Researcher: The target is cingulin from Streptococcus ferus, possibly just one domain of it.

Target sequence: MDQFDVIQSDIHQQELALEALEAAFYSDKRTLEEDFHALEAQRMALSHLYDEFGSLCYDFSRRDDCDSQTYRHFIGLLDTYTEVTEYAFHKQLNLMNEKEDAFTAAYHRQRSDMEDQLAVSYHERRKMALDMEEERCRFY

Starting minibinder: MSEEKEKKKDDKPEKKLEKVVKDILKLIAKKKLDPDMAKKVIEIIKDAIKTLRNGDLDPDAVRRHLMKIFNLLMDIAKK

Co-folded model of the target and the binder:
Amino acid sequence: MDQFDVIQSDIHQQELALEALEAAFYSDKRTLEEDFHALEAQRMALSHLYDEFGSLCYDFSRRDDCDSQTYRHFIGLLDTYTEVTEYAFHKQLNLMNEKEDAFTAAYHRQRSDMEDQLAVSYHERRKMALDMEEERCRFY
Amino acid sequence: MSEEKEKKKDDKPEKKLEKVVKDILKLIAKKKLDPDMAKKVIEIIKDAIKTLRNGDLDPDAVRRHLMKIFNLLMDIAKK
Repeated sequence: MDQFDVIQSDIHQQELALEALEAAFYSDKRTLEEDFHALEAQRMALSHLYDEFGSLCYDFSRRDDCDSQTYRHFIGLLDTYTEVTEYAFHKQLNLMNEKEDAFTAAYHRQRSDMEDQLAVSYHERRKMALDMEEERCRFY
Repeated sequence: MSEEKEKKKDDKPEKKLEKVVKDILKLIAKKKLDPDMAKKVIEIIKDAIKTLRNGDLDPDAVRRHLMKIFNLLMDIAKK
């Protein structure tokens, strides 16, 4: 068994683990970004929908044969849907921000630990290489 | 300081929606309309309340609910 081969294998595995951690972090970030864009698109679609019904309601309220109280109730309904939409969007946005903060903090802790481990391994390899060169010179 | 209105009391959207339902039912009763219209209003609004409470605001589902309510209110307005 060659100790230098062991430390080289350890370093390689640590480098692969760091690459995998980084790739997982950016994959998580991209997924959250996609979720945010989907949420924003939903909010915009609902806002547009409420505007469409508001315009439809206004057009009908101008007709001479229509009861204005009925259209007033529909406007109240649209106001309620608008409030619920904004509340739901704000709540979901807060949850997404909390999720991003949590996995970002976890990533930084894990990356720092792995970088510290890798630094120790690089130091050990350097020391082994110097010791091996010293032995070769004595033999020679 | 913003002059935006401060929240008065707990005006949860579901409670506001229930008030709209009550006002529509009063209109149906005042106009002496078909009780089946009252049933339709109650069913459509109950489904809307469930959707809003669950936070599932699928635009297609919301469009369908609003269209049903709008058409029903148009029928009421013509009577």

Modeller: All structures and binding outcomes here are computed predictions, not measurements.

Researcher: What does L27Q+L57N+V62L do to the binder?

Modeller: Predicted binding is much weaker, with no reliable placement on the target. Binder Leu27 originally rests on target Thr70 and His73, Leu57 on target Leu46, and Val62 among target Leu46, Leu49, Tyr50 and Tyr81. Polar replacements or crowding could disrupt this packing, but their effects can't be separated.

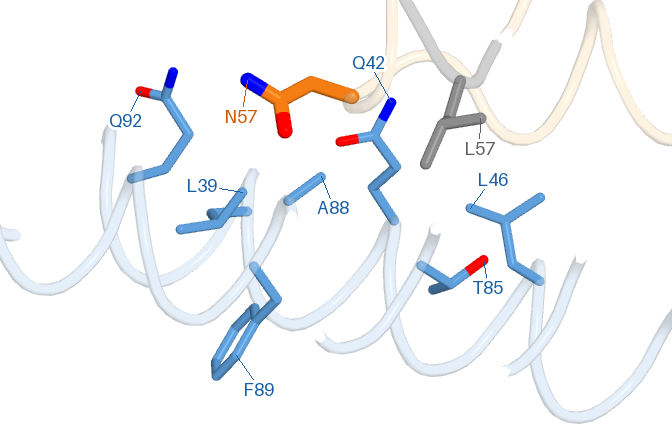
L57N laid onto the earlier pose near target Leu46 and Phe89, with the old side chain gray, the new one orange and target residues blue. Here and below, any dashes link polar atoms that lie close in one sampled model; the text counts only contacts that most of the models share.

Researcher: And P13R+L27I+K31S?

Modeller: It is expected to be a much weaker binder, and its position is uncertain. Serine cannot reproduce binder Lys31's salt bridge to target Asp67, which may contribute, although the other changes could matter too.

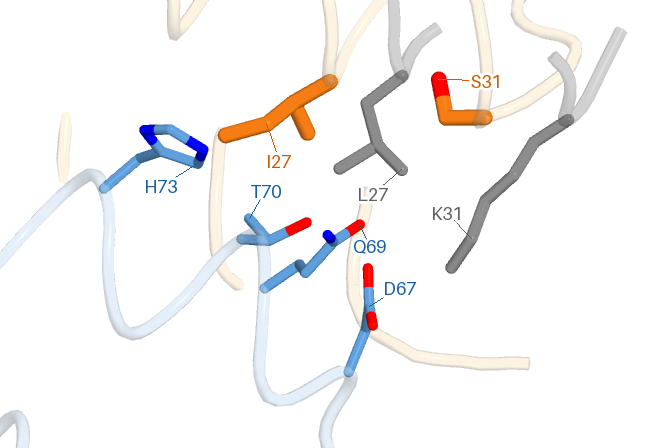
L27I and K31S near target Asp67, Thr70 and His73.

Researcher: How about L17D+R63M+L73N?

Modeller: That is predicted to be very damaging, leaving no trustworthy complex. Polar groups replace binder leucines touching target Thr80 and Phe74, and methionine lacks the charge for binder Arg63's salt bridge to target Glu52. Any of these might be costly.

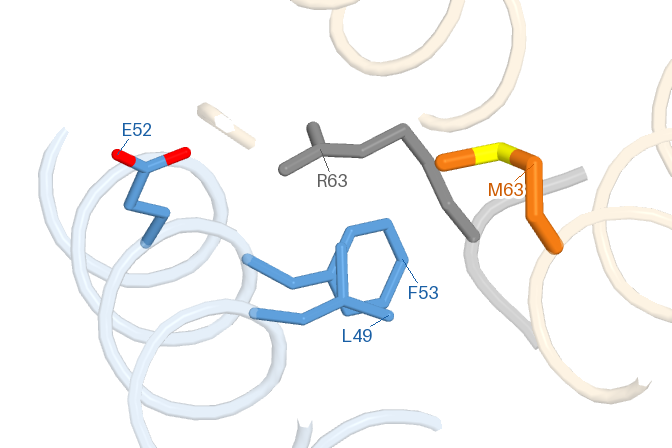
R63M beside target Leu49, Glu52 and Phe53.

Researcher: What about L66H alone?

Modeller: Predicted binding is far weaker, with no dependable pose. Binder Leu66, on the third helix, sits among target Leu49, Tyr50, Phe53, Leu78 and Tyr81. Histidine's polar ring probably fits this hydrophobic pocket poorly.

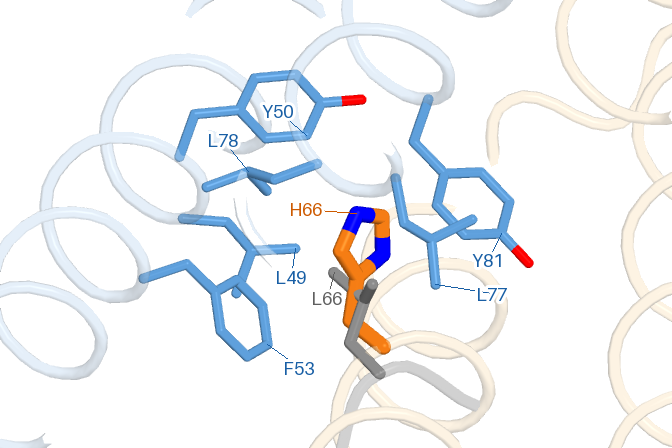
L66H among target Leu49, Tyr50, Phe53 and Tyr81.

Researcher: And L27T+L52M+P59M?

Modeller: Again a much weaker binder is expected, without a convincing pose. Besides shrinking binder residue 27, this puts flexible methionines where Leu52 meets target Tyr81 and Val84 and where Pro59 meets target Ala45 and Leu46. Hydrophobic character may not suffice when the shape changes.

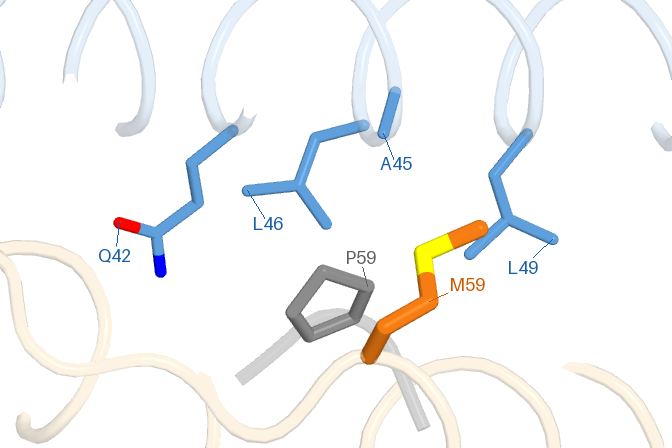
P59M near target Gln42, Ala45 and Leu46.

Researcher: How does L27S+R63N+I69V fare?

Modeller: It is predicted to be highly damaging, and its placement is unresolved. Every side chain gets shorter, which could cost packing on target His73, Phe74 and Leu77, along with the salt bridge to target Glu52.

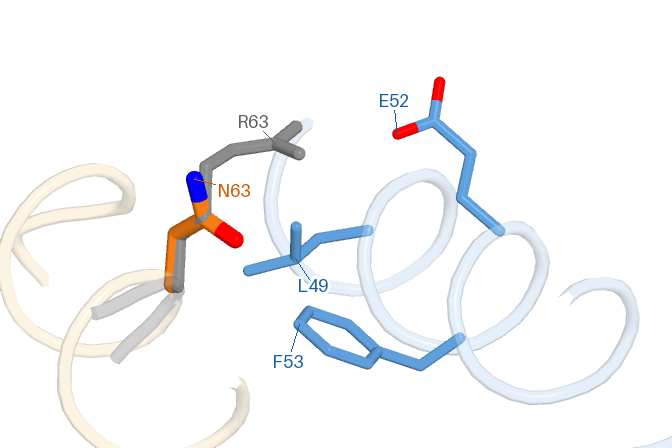
R63N near target Leu49, Glu52 and Phe53.

Researcher: What happens with L27F+L57V+F70L?

Modeller: Predicted binding is much weaker. Binder Phe27 adds target Gln69 and Val57 adds target Phe89. However, binder Phe70 spans target Leu56, Cys57, Phe60 and Phe74, while leucine retains only Phe74. Losing the broad ring is a plausible cause.

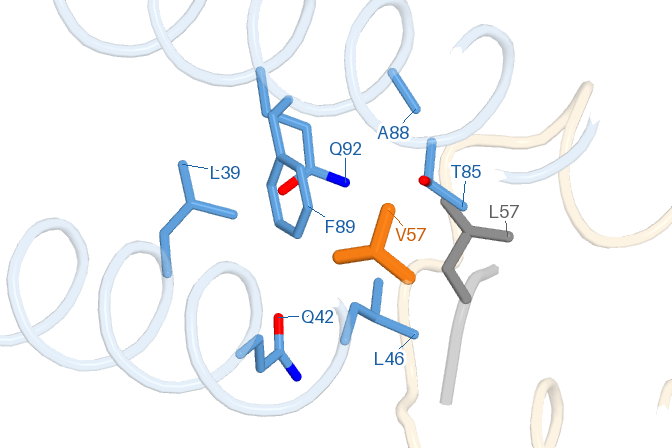
L57V near target Leu46 and Phe89.

Researcher: And D23E?

Modeller: It is predicted to be tolerated, with no real gain, so the start remains the best design so far. Either acidic side chain on the binder's first helix lies against target His73.

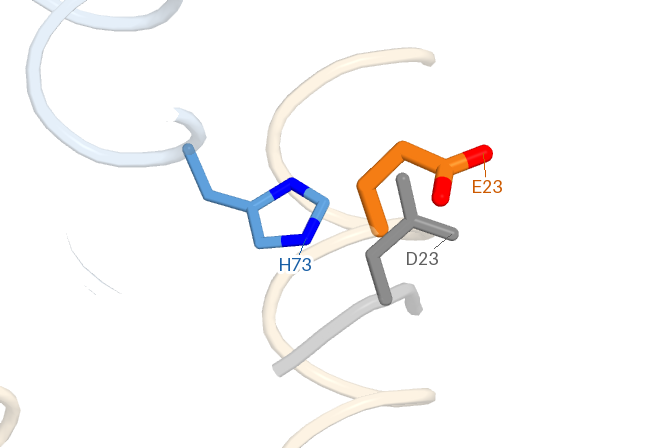
D23E beside target His73.

Researcher: What about L17I+L66N+A77I?

Modeller: A far weaker binder is expected, with no credible pose. Asparagine, like histidine, brings polarity to binder Leu66's hydrophobic pocket. That is a likely problem, though the isoleucines, at positions facing target Thr80 and Thr70, may contribute.

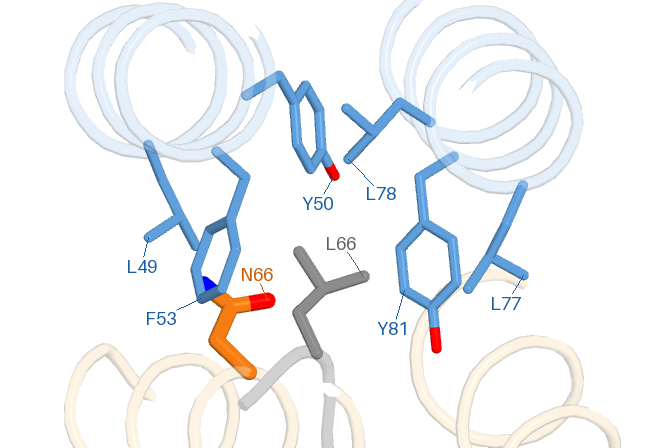
L66N laid onto the earlier pose among target Leu49, Phe53 and Tyr81.

Researcher: And P13L?

Modeller: Predicted binding is stronger, making this the best design so far. Binder Pro13 only grazes target Thr80 and Val84, whereas leucine settles against target Glu83, Val84 and Tyr87. It probably helps by covering more surface, and removing proline may also steady the first helix.

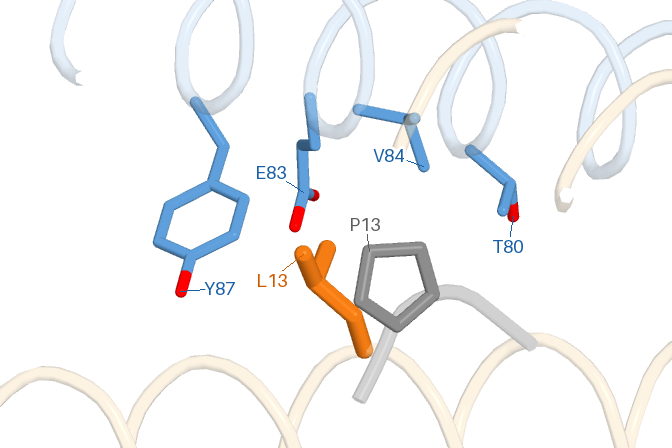
P13L near target Glu83, Val84 and Tyr87.

Researcher: Building on that, what does E6M+K9M+V20R do?

Modeller: It is predicted to be advantageous, and all three changes carry forward. Binder Glu6 hardly reaches target Tyr87, but Met6 lies against Tyr87, His90 and Lys91. Binder Met9 keeps lysine's contact with Tyr87. Where binder Val20 touches target Leu77, arginine instead forms a salt bridge to target Asp79 and hydrogen bonds to Thr80 and the Gly76 backbone. Both the packing and the polar bonds may help.

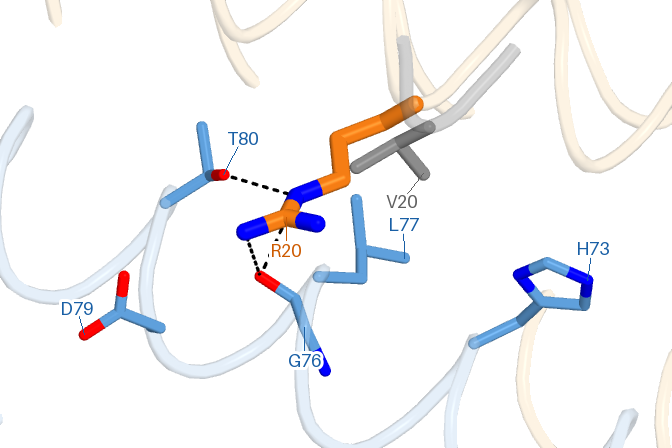
V20R near target Gly76, Asp79 and Thr80.

Researcher: How about I28A+I45F+L52N?

Modeller: Predicted binding is far weaker. On the binder's second helix, Phe45 loses isoleucine's contact with target Leu77, and Asn52 keeps target Val84 but loses Tyr81. Binder residue 28 has no consistent target contact either way, so any effect there is presumably indirect.

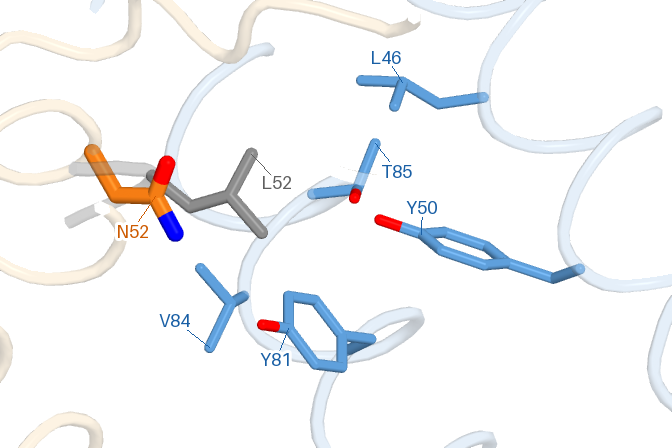
L52N near target Tyr81 and Val84.

Researcher: And L13D+D58E+M74A?

Modeller: This is expected to be a much weaker binder. Binder Asp13 loses target Tyr87 and brings negative charge near target Glu83, a likely repulsion. Binder Ala74 gives up methionine's contact with target Phe60, while residue 58 still only brushes target Gln42.

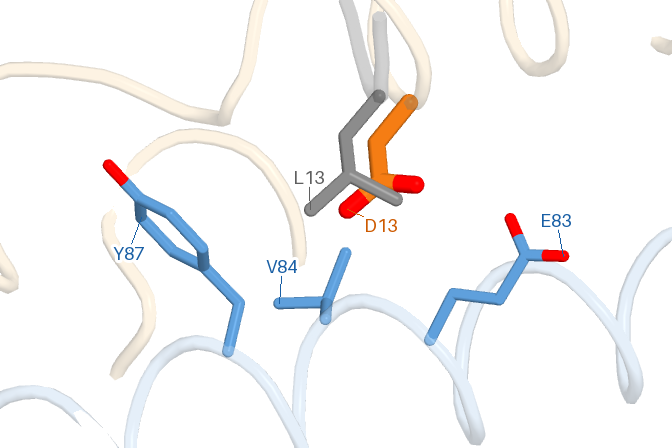
L13D near target Glu83, Val84 and Tyr87.

Researcher: What does M9Y+V62I+K78S give?

Modeller: Predicted binding is weaker. Binder Tyr9 still meets target Tyr87, but Ile62 loses valine's contact with target Tyr50, and Ser78 loses lysine's with target Phe60. Removing that lysine's charge from near target Arg63 apparently doesn't compensate.

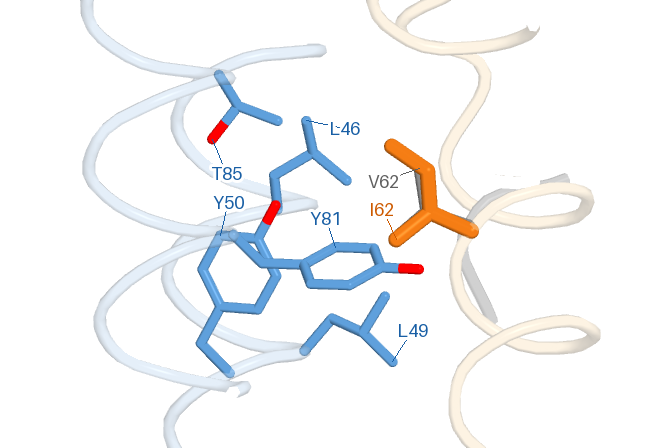
V62I among target Leu46, Leu49, Tyr50 and Tyr81.

Researcher: And L13I+K30E+M67Q?

Modeller: It is expected to be a stronger binder and becomes the best design so far. Binder Ile13 keeps leucine's partners, Gln67 still rests on target Phe53, and Glu30 loses lysine's hydrogen bond to target Gln69. Those contacts don't explain the gain. New salt bridges from binder Lys12 to target Glu83 and binder Lys16 to target Asp79 might.

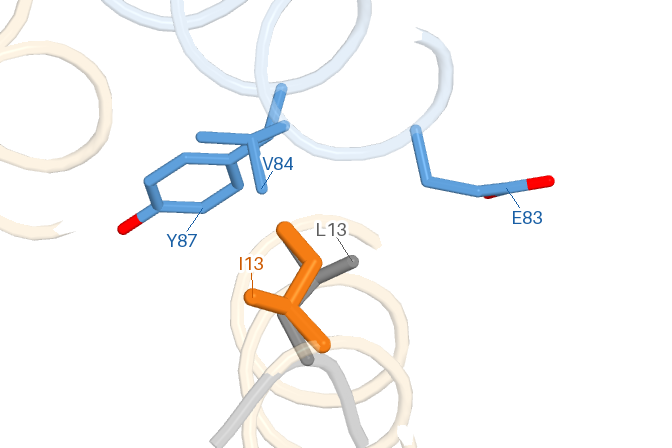
L13I against target Glu83, Val84 and Tyr87.

Researcher: What about L52N by itself on that design?

Modeller: It is predicted to be very damaging. Binder Asn52 again loses target Tyr81, and farther away binder Met1 and Met6 lose contacts with target His90 and Tyr87, respectively. Leucine's hydrophobic packing here may help position the wider interface.

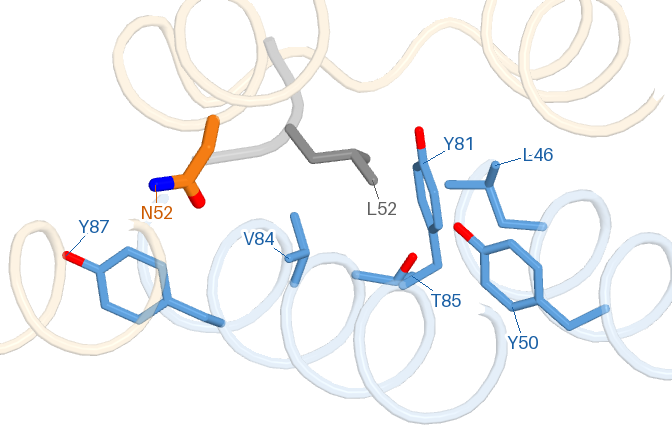
L52N beside target Tyr81 and Val84.

Researcher: And L27F+A48L+L52N?

Modeller: Predicted binding is much weaker. Binder Leu48 touches target Tyr81 as alanine does, and Phe27 adds target Gln69. Binder Asn52 gains a backbone hydrogen bond with target Lys91 but still loses Tyr81. The larger side chains don't appear to rescue it.

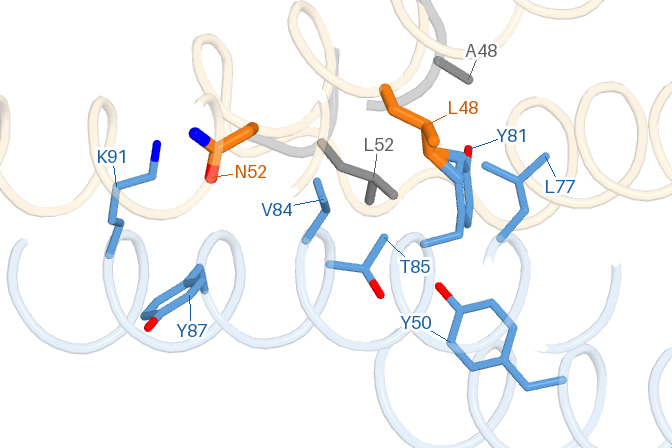
L52N and A48L near target Tyr81, Val84 and Lys91.

Researcher: How does G55A+I69L+A77S fare?

Modeller: It is expected to be a far weaker binder. In the binder's loop, Ala55 touches target Gln92 but loses glycine's backbone hydrogen bond to it. Binder Leu69 only skims target Phe74 and Leu77, where isoleucine packs well. Binder Ser77 hydrogen bonds to the target backbone at Asp65 and Asp67, seemingly too little to offset the losses.

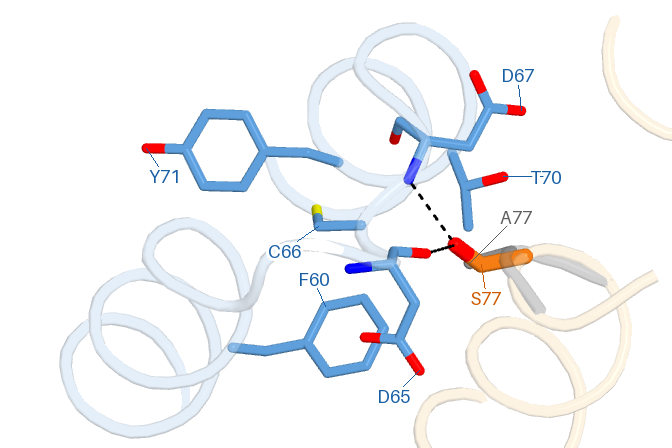
A77S near target Asp65, Asp67 and Thr70.

Researcher: Which design is best overall?

Modeller: The one carrying E6M+K9M+P13I+V20R+K30E+M67Q. It has a confidently modelled interface and much stronger predicted binding than the start.

Final sequence: MSEEKMKKMDDKIEKKLEKRVKDILKLIAEKKLDPDMAKKVIEIIKDAIKTLRNGDLDPDAVRRHLQKIFNLLMDIAKK

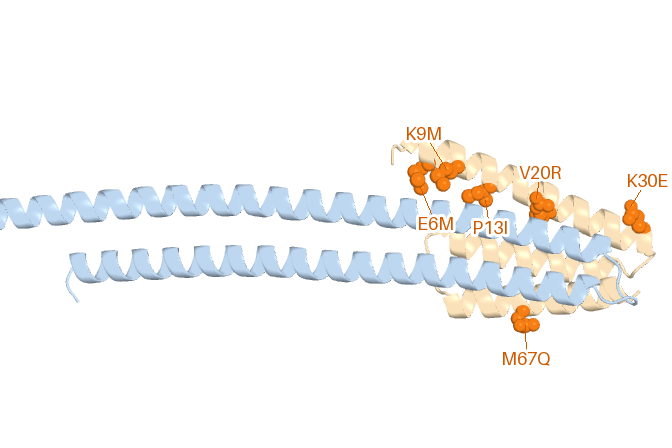
The whole final complex, with the target pale blue, the binder pale orange and side chains that differ from the start as orange spheres.

Researcher: What does this target want from a binder?

Modeller: The predictions favor well-fitted hydrophobic side chains along its helices. The clearest cases are binder Leu66, in the pocket around target Phe53 and Tyr81, and binder Leu52, against target Tyr81 and Val84. Combined changes also suggest keeping binder Val62, Ile69 and the aromatic Phe70.

On the binder's first helix, they favor leucine or isoleucine at 13 and, as a group, methionines at 6 and 9 beside target Tyr87 with Arg20 near target Thr80. Positive binder side chains complement target Glu52, Asp67, Asp79 and Glu83.

They argue against polar replacements at binder positions 52 and 66 and, less certainly, against negative charge at 13 or a smaller side chain at 70. Added hydrogen bonds are not predicted to guarantee stronger binding when hydrophobic packing is lost.